# Fitting an antibody to a charged helical face of a DUF503 protein

The target, a DUF503 domain-containing protein from a Chloroflexota bacterium, posed a problem of mixed chemistry. Its largely helical site sets arginines and a cluster of acidic residues beside exposed hydrophobic side chains. A binder must cover the nonpolar surface while compensating the charged groups for the water they lose.

Target sequence: MFVACLRLTLAMPENESLKGKRAVVHRLRDRVRQRFPVAVAEIESLDDRRLATIGVACVSNNAAHGHAVLMSIRDFVEDLRLDAELRDVETESLQAF

Starting antibody Fv: VH: EVQLQESGAELVRPGTSVKMSCKAAGYTFTDSTVGWVKQRPGHGLEWIGDINLSDGEINYNEKFKGKATLTADTSSSTAYMQLSSLTSEDSALYYCARSYIPGFKIFDYWGQGTLVTVSA VL: DIVMTQSPASLSASVGETVTITCRASENVGSFLTWYQQKQGKSPQLLVYNALLLAEGVPSRFSGSGSGTQFSLKINSLQPEDFGSYYCQHDKNGRSTFGTGTKLEIK

Modelled complex:
Amino acid sequence: MFVACLRLTLAMPENESLKGKRAVVHRLRDRVRQRFPVAVAEIESLDDRRLATIGVACVSNNAAHGHAVLMSIRDFVEDLRLDAELRDVETESLQAF
Amino acid sequence: EVQLQESGAELVRPGTSVKMSCKAAGYTFTDSTVGWVKQRPGHGLEWIGDINLSDGEINYNEKFKGKATLTADTSSSTAYMQLSSLTSEDSALYYCARSYIPGFKIFDYWGQGTLVTVSA
Amino acid sequence: DIVMTQSPASLSASVGETVTITCRASENVGSFLTWYQQKQGKSPQLLVYNALLLAEGVPSRFSGSGSGTQFSLKINSLQPEDFGSYYCQHDKNGRSTFGTGTKLEIK
Repeated sequence: MFVACLRLTLAMPENESLKGKRAVVHRLRDRVRQRFPVAVAEIESLDDRRLATIGVACVSNNAAHGHAVLMSIRDFVEDLRLDAELRDVETESLQAF
Repeated sequence: EVQLQESGAELVRPGTSVKMSCKAAGYTFTDSTVGWVKQRPGHGLEWIGDINLSDGEINYNEKFKGKATLTADTSSSTAYMQLSSLTSEDSALYYCARSYIPGFKIFDYWGQGTLVTVSA
Repeated sequence: DIVMTQSPASLSASVGETVTITCRASENVGSFLTWYQQKQGKSPQLLVYNALLLAEGVPSRFSGSGSGTQFSLKINSLQPEDFGSYYCQHDKNGRSTFGTGTKLEIK
């Protein structure tokens, strides 16, 4: 079993409040979960109003397939009209069992 | 069980209009999108447009703007398509299709199709 | 509008063979790509969504791949029920176009 993990870093350089950040993060999380069978959460930078770190995970029986799904999610997030800039994308594949 | 029941075949004259229906059952109608697809023999599938039933947003293929009008009645869980100013090129099988995810066009259930024949 | 071109337009194959059908988009559609199967006289059925993901109940001998402008549907070890027509579809930016179609016939 493989767990494919994706970490997205979003910047909101003009955002002035945690409320404004939460609106961006909620929209991203909800749209990704609607379209892809994955888990999504904000995992770091929780107190930073201008930065959001989003974790995504999916289970696969094939590491290359899991990675491709995560790249599809990256492309999807880039095409969302968020008030945010995608600054960093990191992936990891974990074998379990 | 998800079901989409389309209205019966239509034999109509050029220059008239036709309105067809797509009745949904077995799911929450307002948490979905209903799309309409044209199929002529030898021409494959052609997207006409769709209506997002969660917010009422309608998207049309530019080719069908002015030809097709999409509506819905949430109280009866029924989507409708009206075709106006019919010509022989409008003779086709017309599918309605559901996307379980509102606002997206991933059609996971399809009706049986409504055959429209435009004959002079 | 984004034009979706499928290749080949038709092909013949035997039960047990592996086939690949391609779909090309005239513009980058990311992974907003869906595959449908239509058997003769029947409504289309969803096979693959988001370019890569099998719909519920679809056998694992089907697989989708690609992103951007080039996509493939692969069918390993063809079964008698796999013959019919296959269509790709994009759903980018609130618009949609179906591909030109590929007819898969028994040899």

All structures and outcomes described here were computed, and none was measured in an experiment. HC and LC mark the antibody's heavy and light chains, and residues without a prefix belong to the target. Numbering is sequential along each chain.

The starting interface centred on target R35, which was surrounded by HC I101, HC F104, HC I106 and LC F32, hydrogen-bonded to LC N50 and paired with LC D91. Each design was built from, and compared with, the best one so far, called the reference.

## 1. HC I101R, LC S31Y, LC L52M

HC I101 rested against Q34 and R35, LC S31 against S72, and LC L52 against A68 and V69. Predicted affinity fell sharply with these substitutions, and the starting design remained the reference. No reliable pose emerged, though an arginine placed beside R35 may have been repelled.

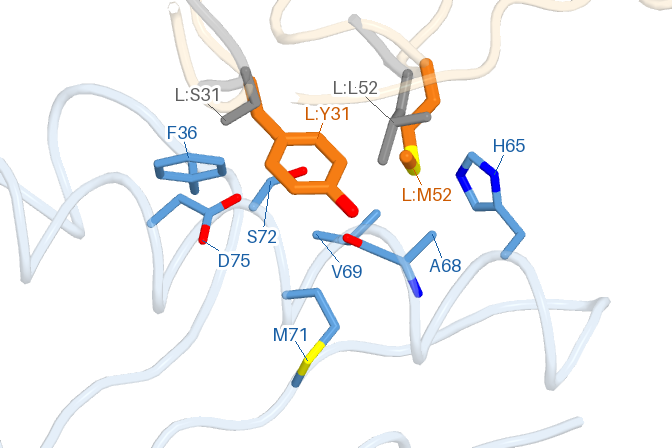
LC S31Y and LC L52M are overlaid on the earlier pose near A68, V69 and S72, with old side chains gray, new ones orange and target residues blue. Throughout, dashed lines are the polar contacts of just the one model drawn; the text follows the consensus of the predictions, so the two can differ.

## 2. HC F104W, LC L53T

HC F104, in CDR-H3, contacted R31, R35 and F76, while LC L53, in CDR-L2, touched P37. Predicted binding was greatly reduced. The complex could not be modelled with confidence, but tryptophan may have been too bulky, or threonine too short to cover P37.

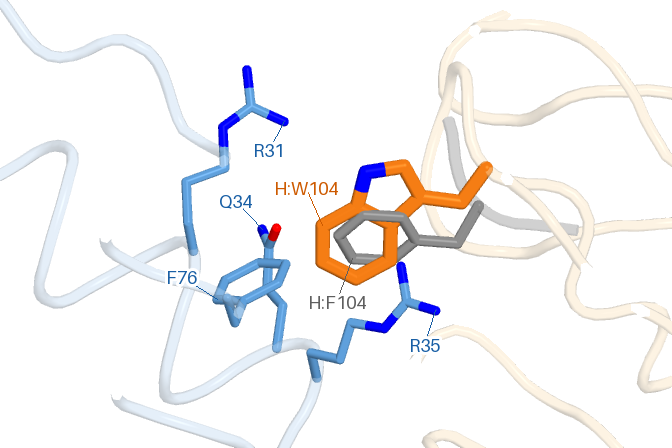
HC F104W is shown with R31, Q34, R35 and F76.

## 3. HC F104Q, LC N50Q, LC D91W

All three original residues engaged R35: HC F104 by packing, LC N50 by hydrogen bonds to its backbone and side chain, and LC D91 by a salt bridge. The design was far inferior by the score. Its pose was uncertain, plausibly because several partners of one arginine had changed together.

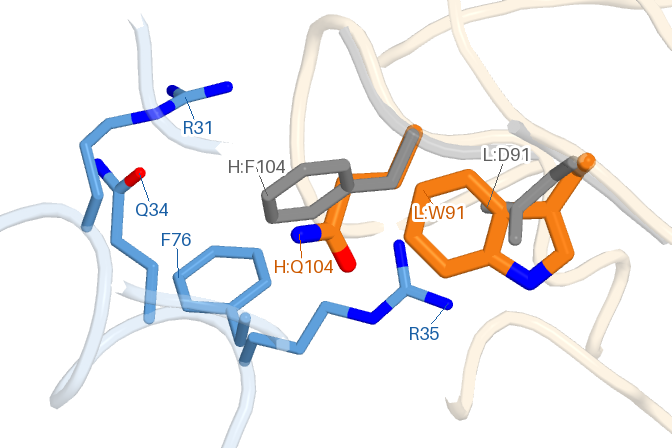
HC F104Q and LC D91W are laid onto the earlier pose around R35 and F76.

## 4. LC F32M, LC N50F, LC K92H

LC F32 lay against R35, F76 and D79, LC N50 bonded to R35 and touched F36, and LC K92 paired with D79. Predicted affinity was much lower, and no dependable structure resulted. Giving up an aromatic ring, a hydrogen-bonding amide and a positive charge at these positions could each have contributed.

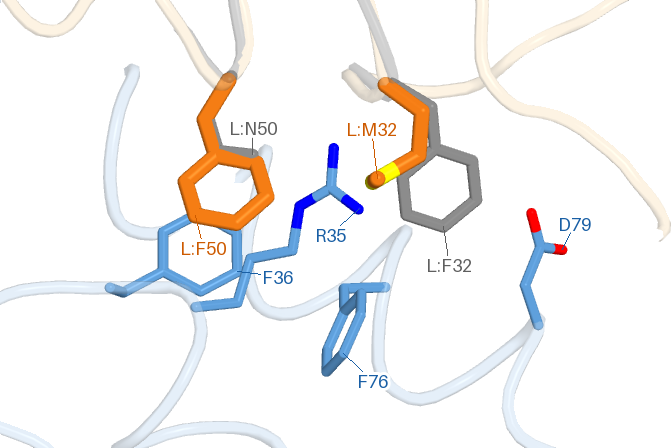
LC N50F and LC F32M are superimposed on the earlier pose beside R35, F36, F76 and D79.

## 5. HC S54E, HC F104Y, LC K92G

HC S54 had no stable target contact, HC F104 touched R31, R35 and F76, and LC K92 formed a salt bridge with D79. The combination was predicted to be harmful. Glycine could not have kept that salt bridge, but without a trustworthy pose the cause stayed open.

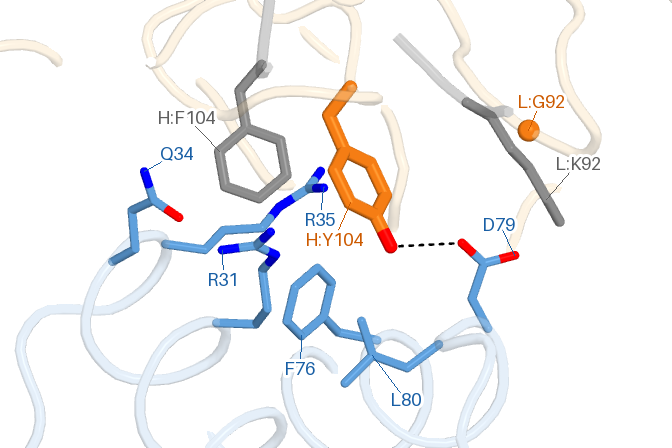
HC F104Y and LC K92G appear with R35, F76, D79 and L80.

## 6. HC I106L, LC A51V, LC N93S

HC I106 leaned on R35, whereas LC A51 and LC N93 made no lasting contact. Predicted binding improved, and all three substitutions entered the reference.

HC L106 still met R35, and LC V51 remained without a partner. LC S93, in CDR-L3, now hydrogen-bonded to D79 through both backbone and side chain. A small hydroxyl-bearing residue suits a nearby carboxylate, making this a likely source of the gain, although it was not tested alone.

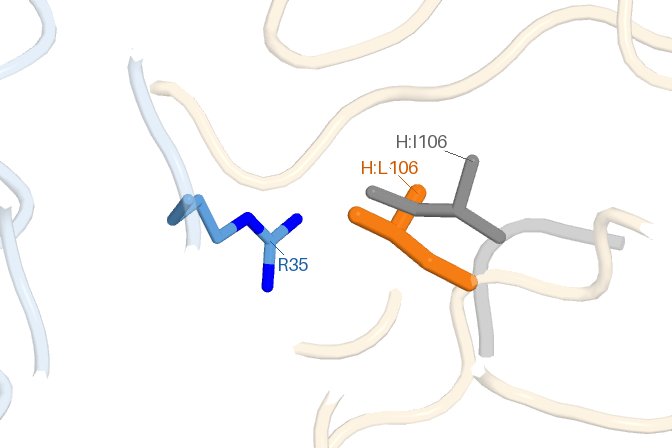
HC I106L is shown next to R35.

## 7. HC Y100K

HC Y100, in CDR-H3, only grazed Q34. Predicted affinity rose with this single substitution, which was carried forward.

Lysine also only grazed Q34, so its effect was probably indirect. Elsewhere, salt bridges formed from HC D31 to R31 and from HC E57 to R81, and HC I101 reached F76. Meanwhile R31 lost its hydrogen bond with the HC P102 backbone and its packing with HC F104, and LC N50 released the R35 backbone. The loop seems to have settled differently on the target.

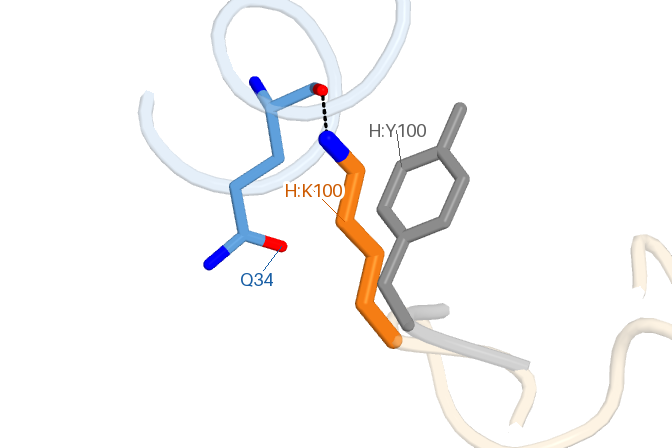
HC Y100K is shown near Q34, with the old binder laid onto the new pose.

## 8. LC Y49V, LC L53M, LC D91Y

The framework residue LC Y49 lay against R35 and bonded to its backbone. LC L53 covered F36 and P37, and LC D91 had no persistent contact in this reference. Predicted binding was strongly reduced. No pose was reliable, but a shorter residue at LC 49 and a bulkier one at LC 91 may have disturbed the surroundings of R35.

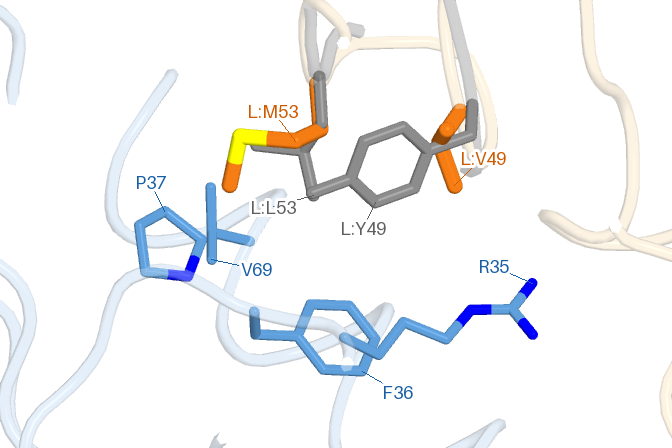
LC L53M and LC Y49V are overlaid on the earlier pose near R35, F36 and P37.

## 9. HC E57D, LC G30R

HC E57, in CDR-H2, paired with R81, and LC G30, in CDR-L1, just brushed D75. This design was far superior by the score and became the reference.

HC D57 preserved the salt bridge to R81. LC R30 stretched along D75 and formed salt bridges with E78 and D79. Placing a long cationic side chain at this acidic cluster probably explains much of the gain, though the two substitutions were not separated.

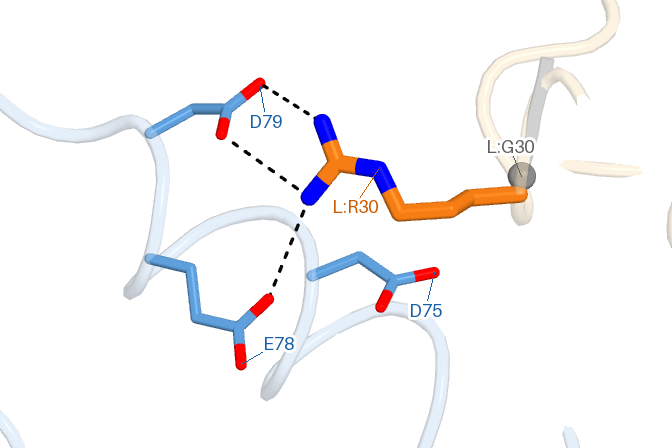
LC G30R is shown with D75, E78 and D79.

## 10. HC F104Y, LC G94P

By now HC F104 sat against F76, D79 and L80, while LC G94 had no regular partner. Predicted affinity fell steeply, and neither substitution was kept.

Tyrosine retained the packing and added a hydrogen bond to D79. LC L53 gained V69 and LC D91 paired with R35, while HC D55 lost its salt bridge to R81. These contacts do not explain so large a fall. Proline, still without a target contact, may have strained CDR-L3 beside LC S93.

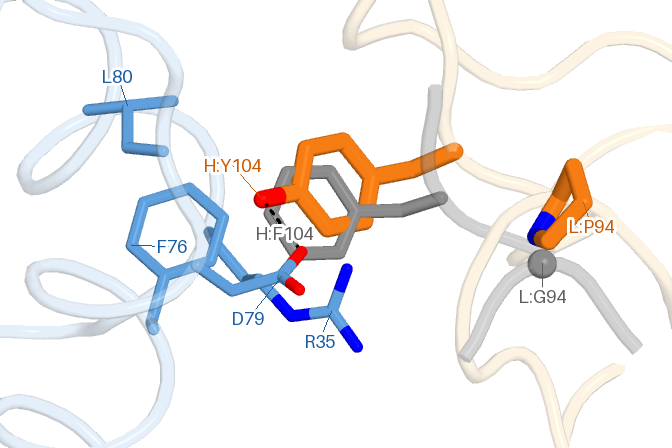
HC F104Y and LC G94P appear with R35, F76, D79 and L80.

## 11. HC D31N, HC F104Y, HC K105A

HC D31 paired with R31, HC F104 contacted F76, D79 and L80, and HC K105 had no consistent contact. Together the substitutions were predicted to be helpful, giving a new reference.

HC N31 hydrogen-bonded to Q34, and HC A105 gained no partner. HC Y104 kept the ring's packing and bonded to both the backbone and side chain of D79. LC F32 gained contact with R35, and LC R30 switched a salt bridge from D79 to D75 while approaching the like-charged R74. The links from HC D55 to R81 and from LC Y49 to the R35 backbone were lost.

Tyrosine plausibly suits a hydrophobic patch edged by a carboxylate. However, it also appeared in the inferior designs 5 and 10, so the accompanying substitutions evidently mattered.

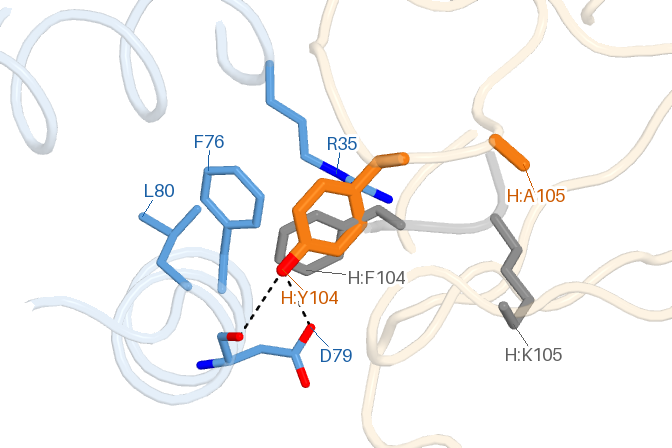
HC F104Y and HC K105A are shown with R35, F76, D79 and L80.

## 12. HC Y104F, LC Y49M, LC L52V

HC Y104 covered F76, D79 and L80 and bonded to D79. LC Y49 lightly touched R35 and P37, and LC L52 met H65 and A68. Predicted affinity was far lower.

HC F104 held only F76, and LC M49 had no stable contact. The HC N31 bond to Q34 and the LC S93 backbone bond to D79 also disappeared. These losses apparently outweighed new contacts from LC V52 to H65 and V69 and a restored salt bridge from LC R30 to D79.

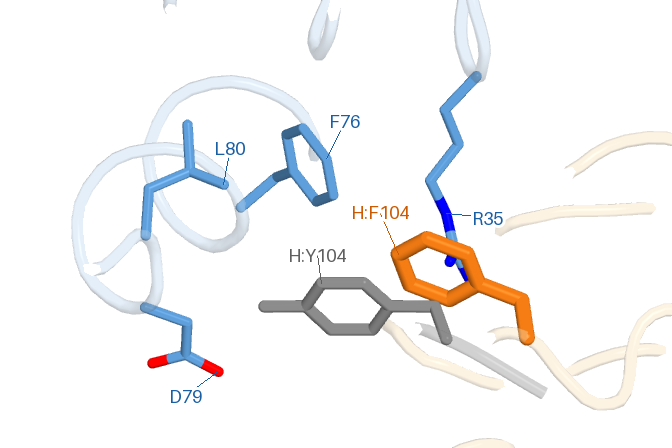
HC Y104F is shown beside R35, F76, D79 and L80.

## 13. HC Y104F, LC D91N

In the reference, HC Y104 hydrogen-bonded to D79 and LC D91 formed a salt bridge with R35. Replacing both greatly reduced predicted binding.

Phenylalanine again kept only F76, and neutral LC N91 scarcely reached R35, which also lost LC F32 but gained LC Y49. Both substitutions roughly preserved shape, suggesting that the hydroxyl, the charge or both were important.

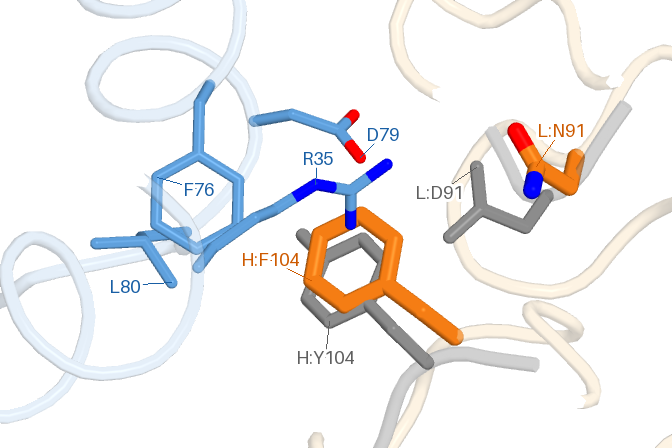
HC Y104F and LC D91N appear with R35, F76, D79 and L80.

## 14. HC I101Q, LC Y49E, LC L53Q

HC I101 lay against Q34, R35 and F76, LC Y49 skimmed R35 and P37, and LC L53 covered F36, P37 and V69. The design was inferior by the score.

HC Q101 bonded to Q34 and still met R35 and F76, while LC E49 hardly touched R35. LC Q53 retained only V69. The new hydrogen bond may not have repaid the loss of nonpolar cover over F36 and P37.

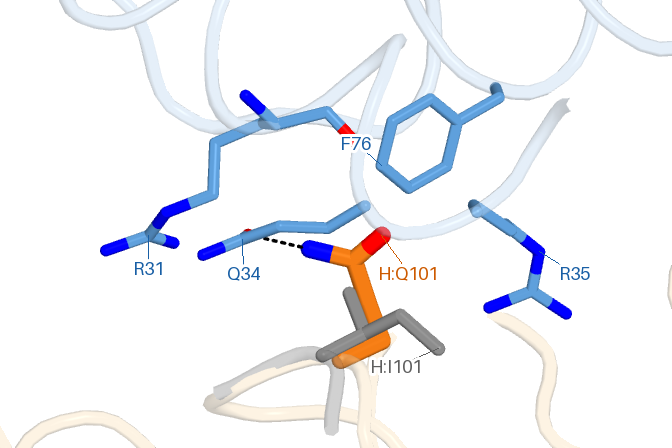
HC I101Q is shown with R31, Q34, R35 and F76.

## 15. HC Y104R, LC S93T

HC Y104 and LC S93 both hydrogen-bonded to D79, and the tyrosine also rested on F76 and L80. The pair of substitutions was predicted to be very harmful, and the pose was unresolved. Arginine might complement D79 in charge yet replace the ring poorly, and threonine's extra methyl might crowd the loop.

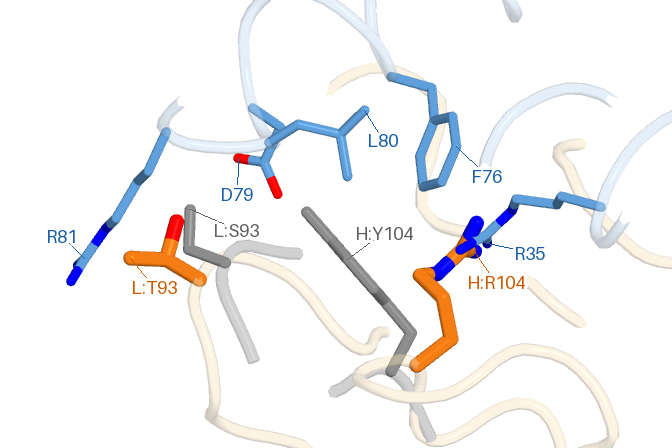
HC Y104R and LC S93T are laid onto the earlier pose near F76, D79 and L80.

## 16. HC K100T, HC Y104M, LC L52Y

HC K100 brushed Q34, HC Y104 engaged F76, D79 and L80, and LC L52 contacted H65 and A68. Predicted affinity fell markedly. No convincing pose was available to show why, although methionine could not have reproduced the tyrosine hydroxyl's bonds.

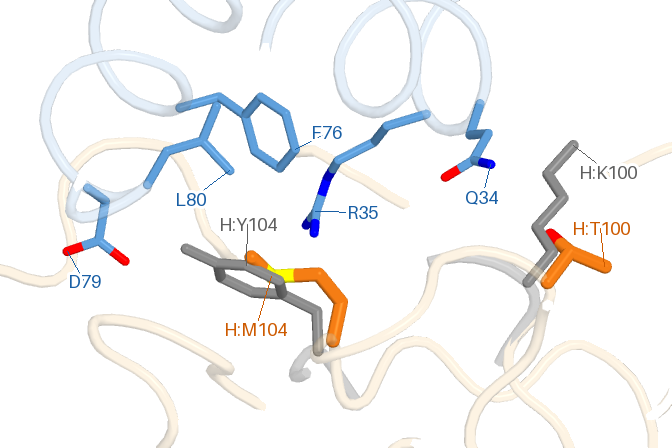
HC Y104M and HC K100T appear with Q34, F76, D79 and L80.

## 17. HC K100H, LC S31I

HC K100 made only glancing contact with Q34. LC S31 touched S72 and bonded to D75 through its backbone and side chain. Predicted affinity was much lower, leaving the reference in place.

HC H100 bonded to the Q34 backbone, but HC N31 lost Q34 and HC I101 lost F76 as nearby contacts shifted. LC I31 lay against S72 and F76 without bonding to D75. Either the lost serine bonds or the rearranged heavy-chain contacts could have been responsible.

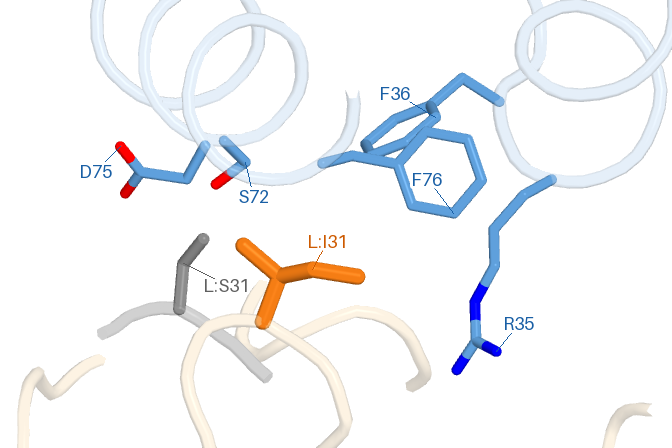
LC S31I is shown with S72, D75 and F76.

## What this target wants from a binder

Design 11 was the best overall and was far superior to the start by the score. It carried HC D31N, E57D, Y100K, F104Y, K105A and I106L, together with LC G30R, A51V and N93S.

Final sequence: VH: EVQLQESGAELVRPGTSVKMSCKAAGYTFTNSTVGWVKQRPGHGLEWIGDINLSDGDINYNEKFKGKATLTADTSSSTAYMQLSSLTSEDSALYYCARSKIPGYALFDYWGQGTLVTVSA VL: DIVMTQSPASLSASVGETVTITCRASENVRSFLTWYQQKQGKSPQLLVYNVLLLAEGVPSRFSGSGSGTQFSLKINSLQPEDFGSYYCQHDKSGRSTFGTGTKLEIK

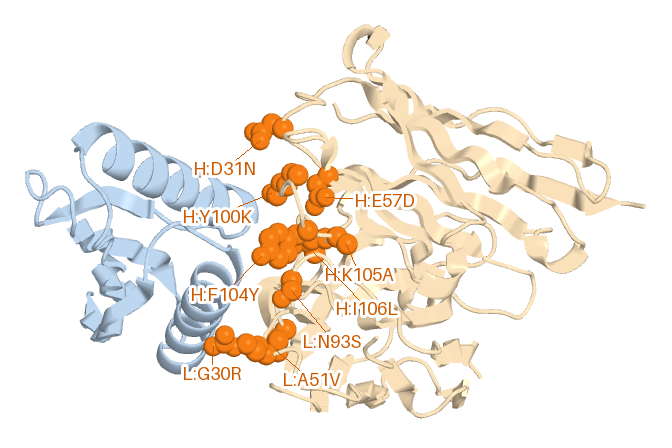
The final complex is shown with the target pale blue, the binder pale orange and side chains that differ from the start as orange spheres.

The predictions favor enclosing R35 with nonpolar side chains at HC 101, HC 106 and LC 32, while LC N50 and LC D91 supply a hydrogen bond and a countercharge. Along the acidic stretch, they favor a long cation at LC 30 for D75 and E78, and small hydrogen-bond donors at LC 31 and LC 93 for D75 and D79. In the final setting, tyrosine at HC 104 both covered F76 and L80 and bonded to D79. Leucines at LC 52 and LC 53 covered the surface formed by H65, A68, V69, F36 and P37. Lysine was preferred to tyrosine at HC 100 despite little direct contact.

The predictions argue against stripping R35 of its partners, removing the hydroxyls facing D75 and D79, making the hydrophobic contacts polar, or placing proline at LC 94. Only HC Y100K was tested alone, so the other preferences remain inferences from combined substitutions.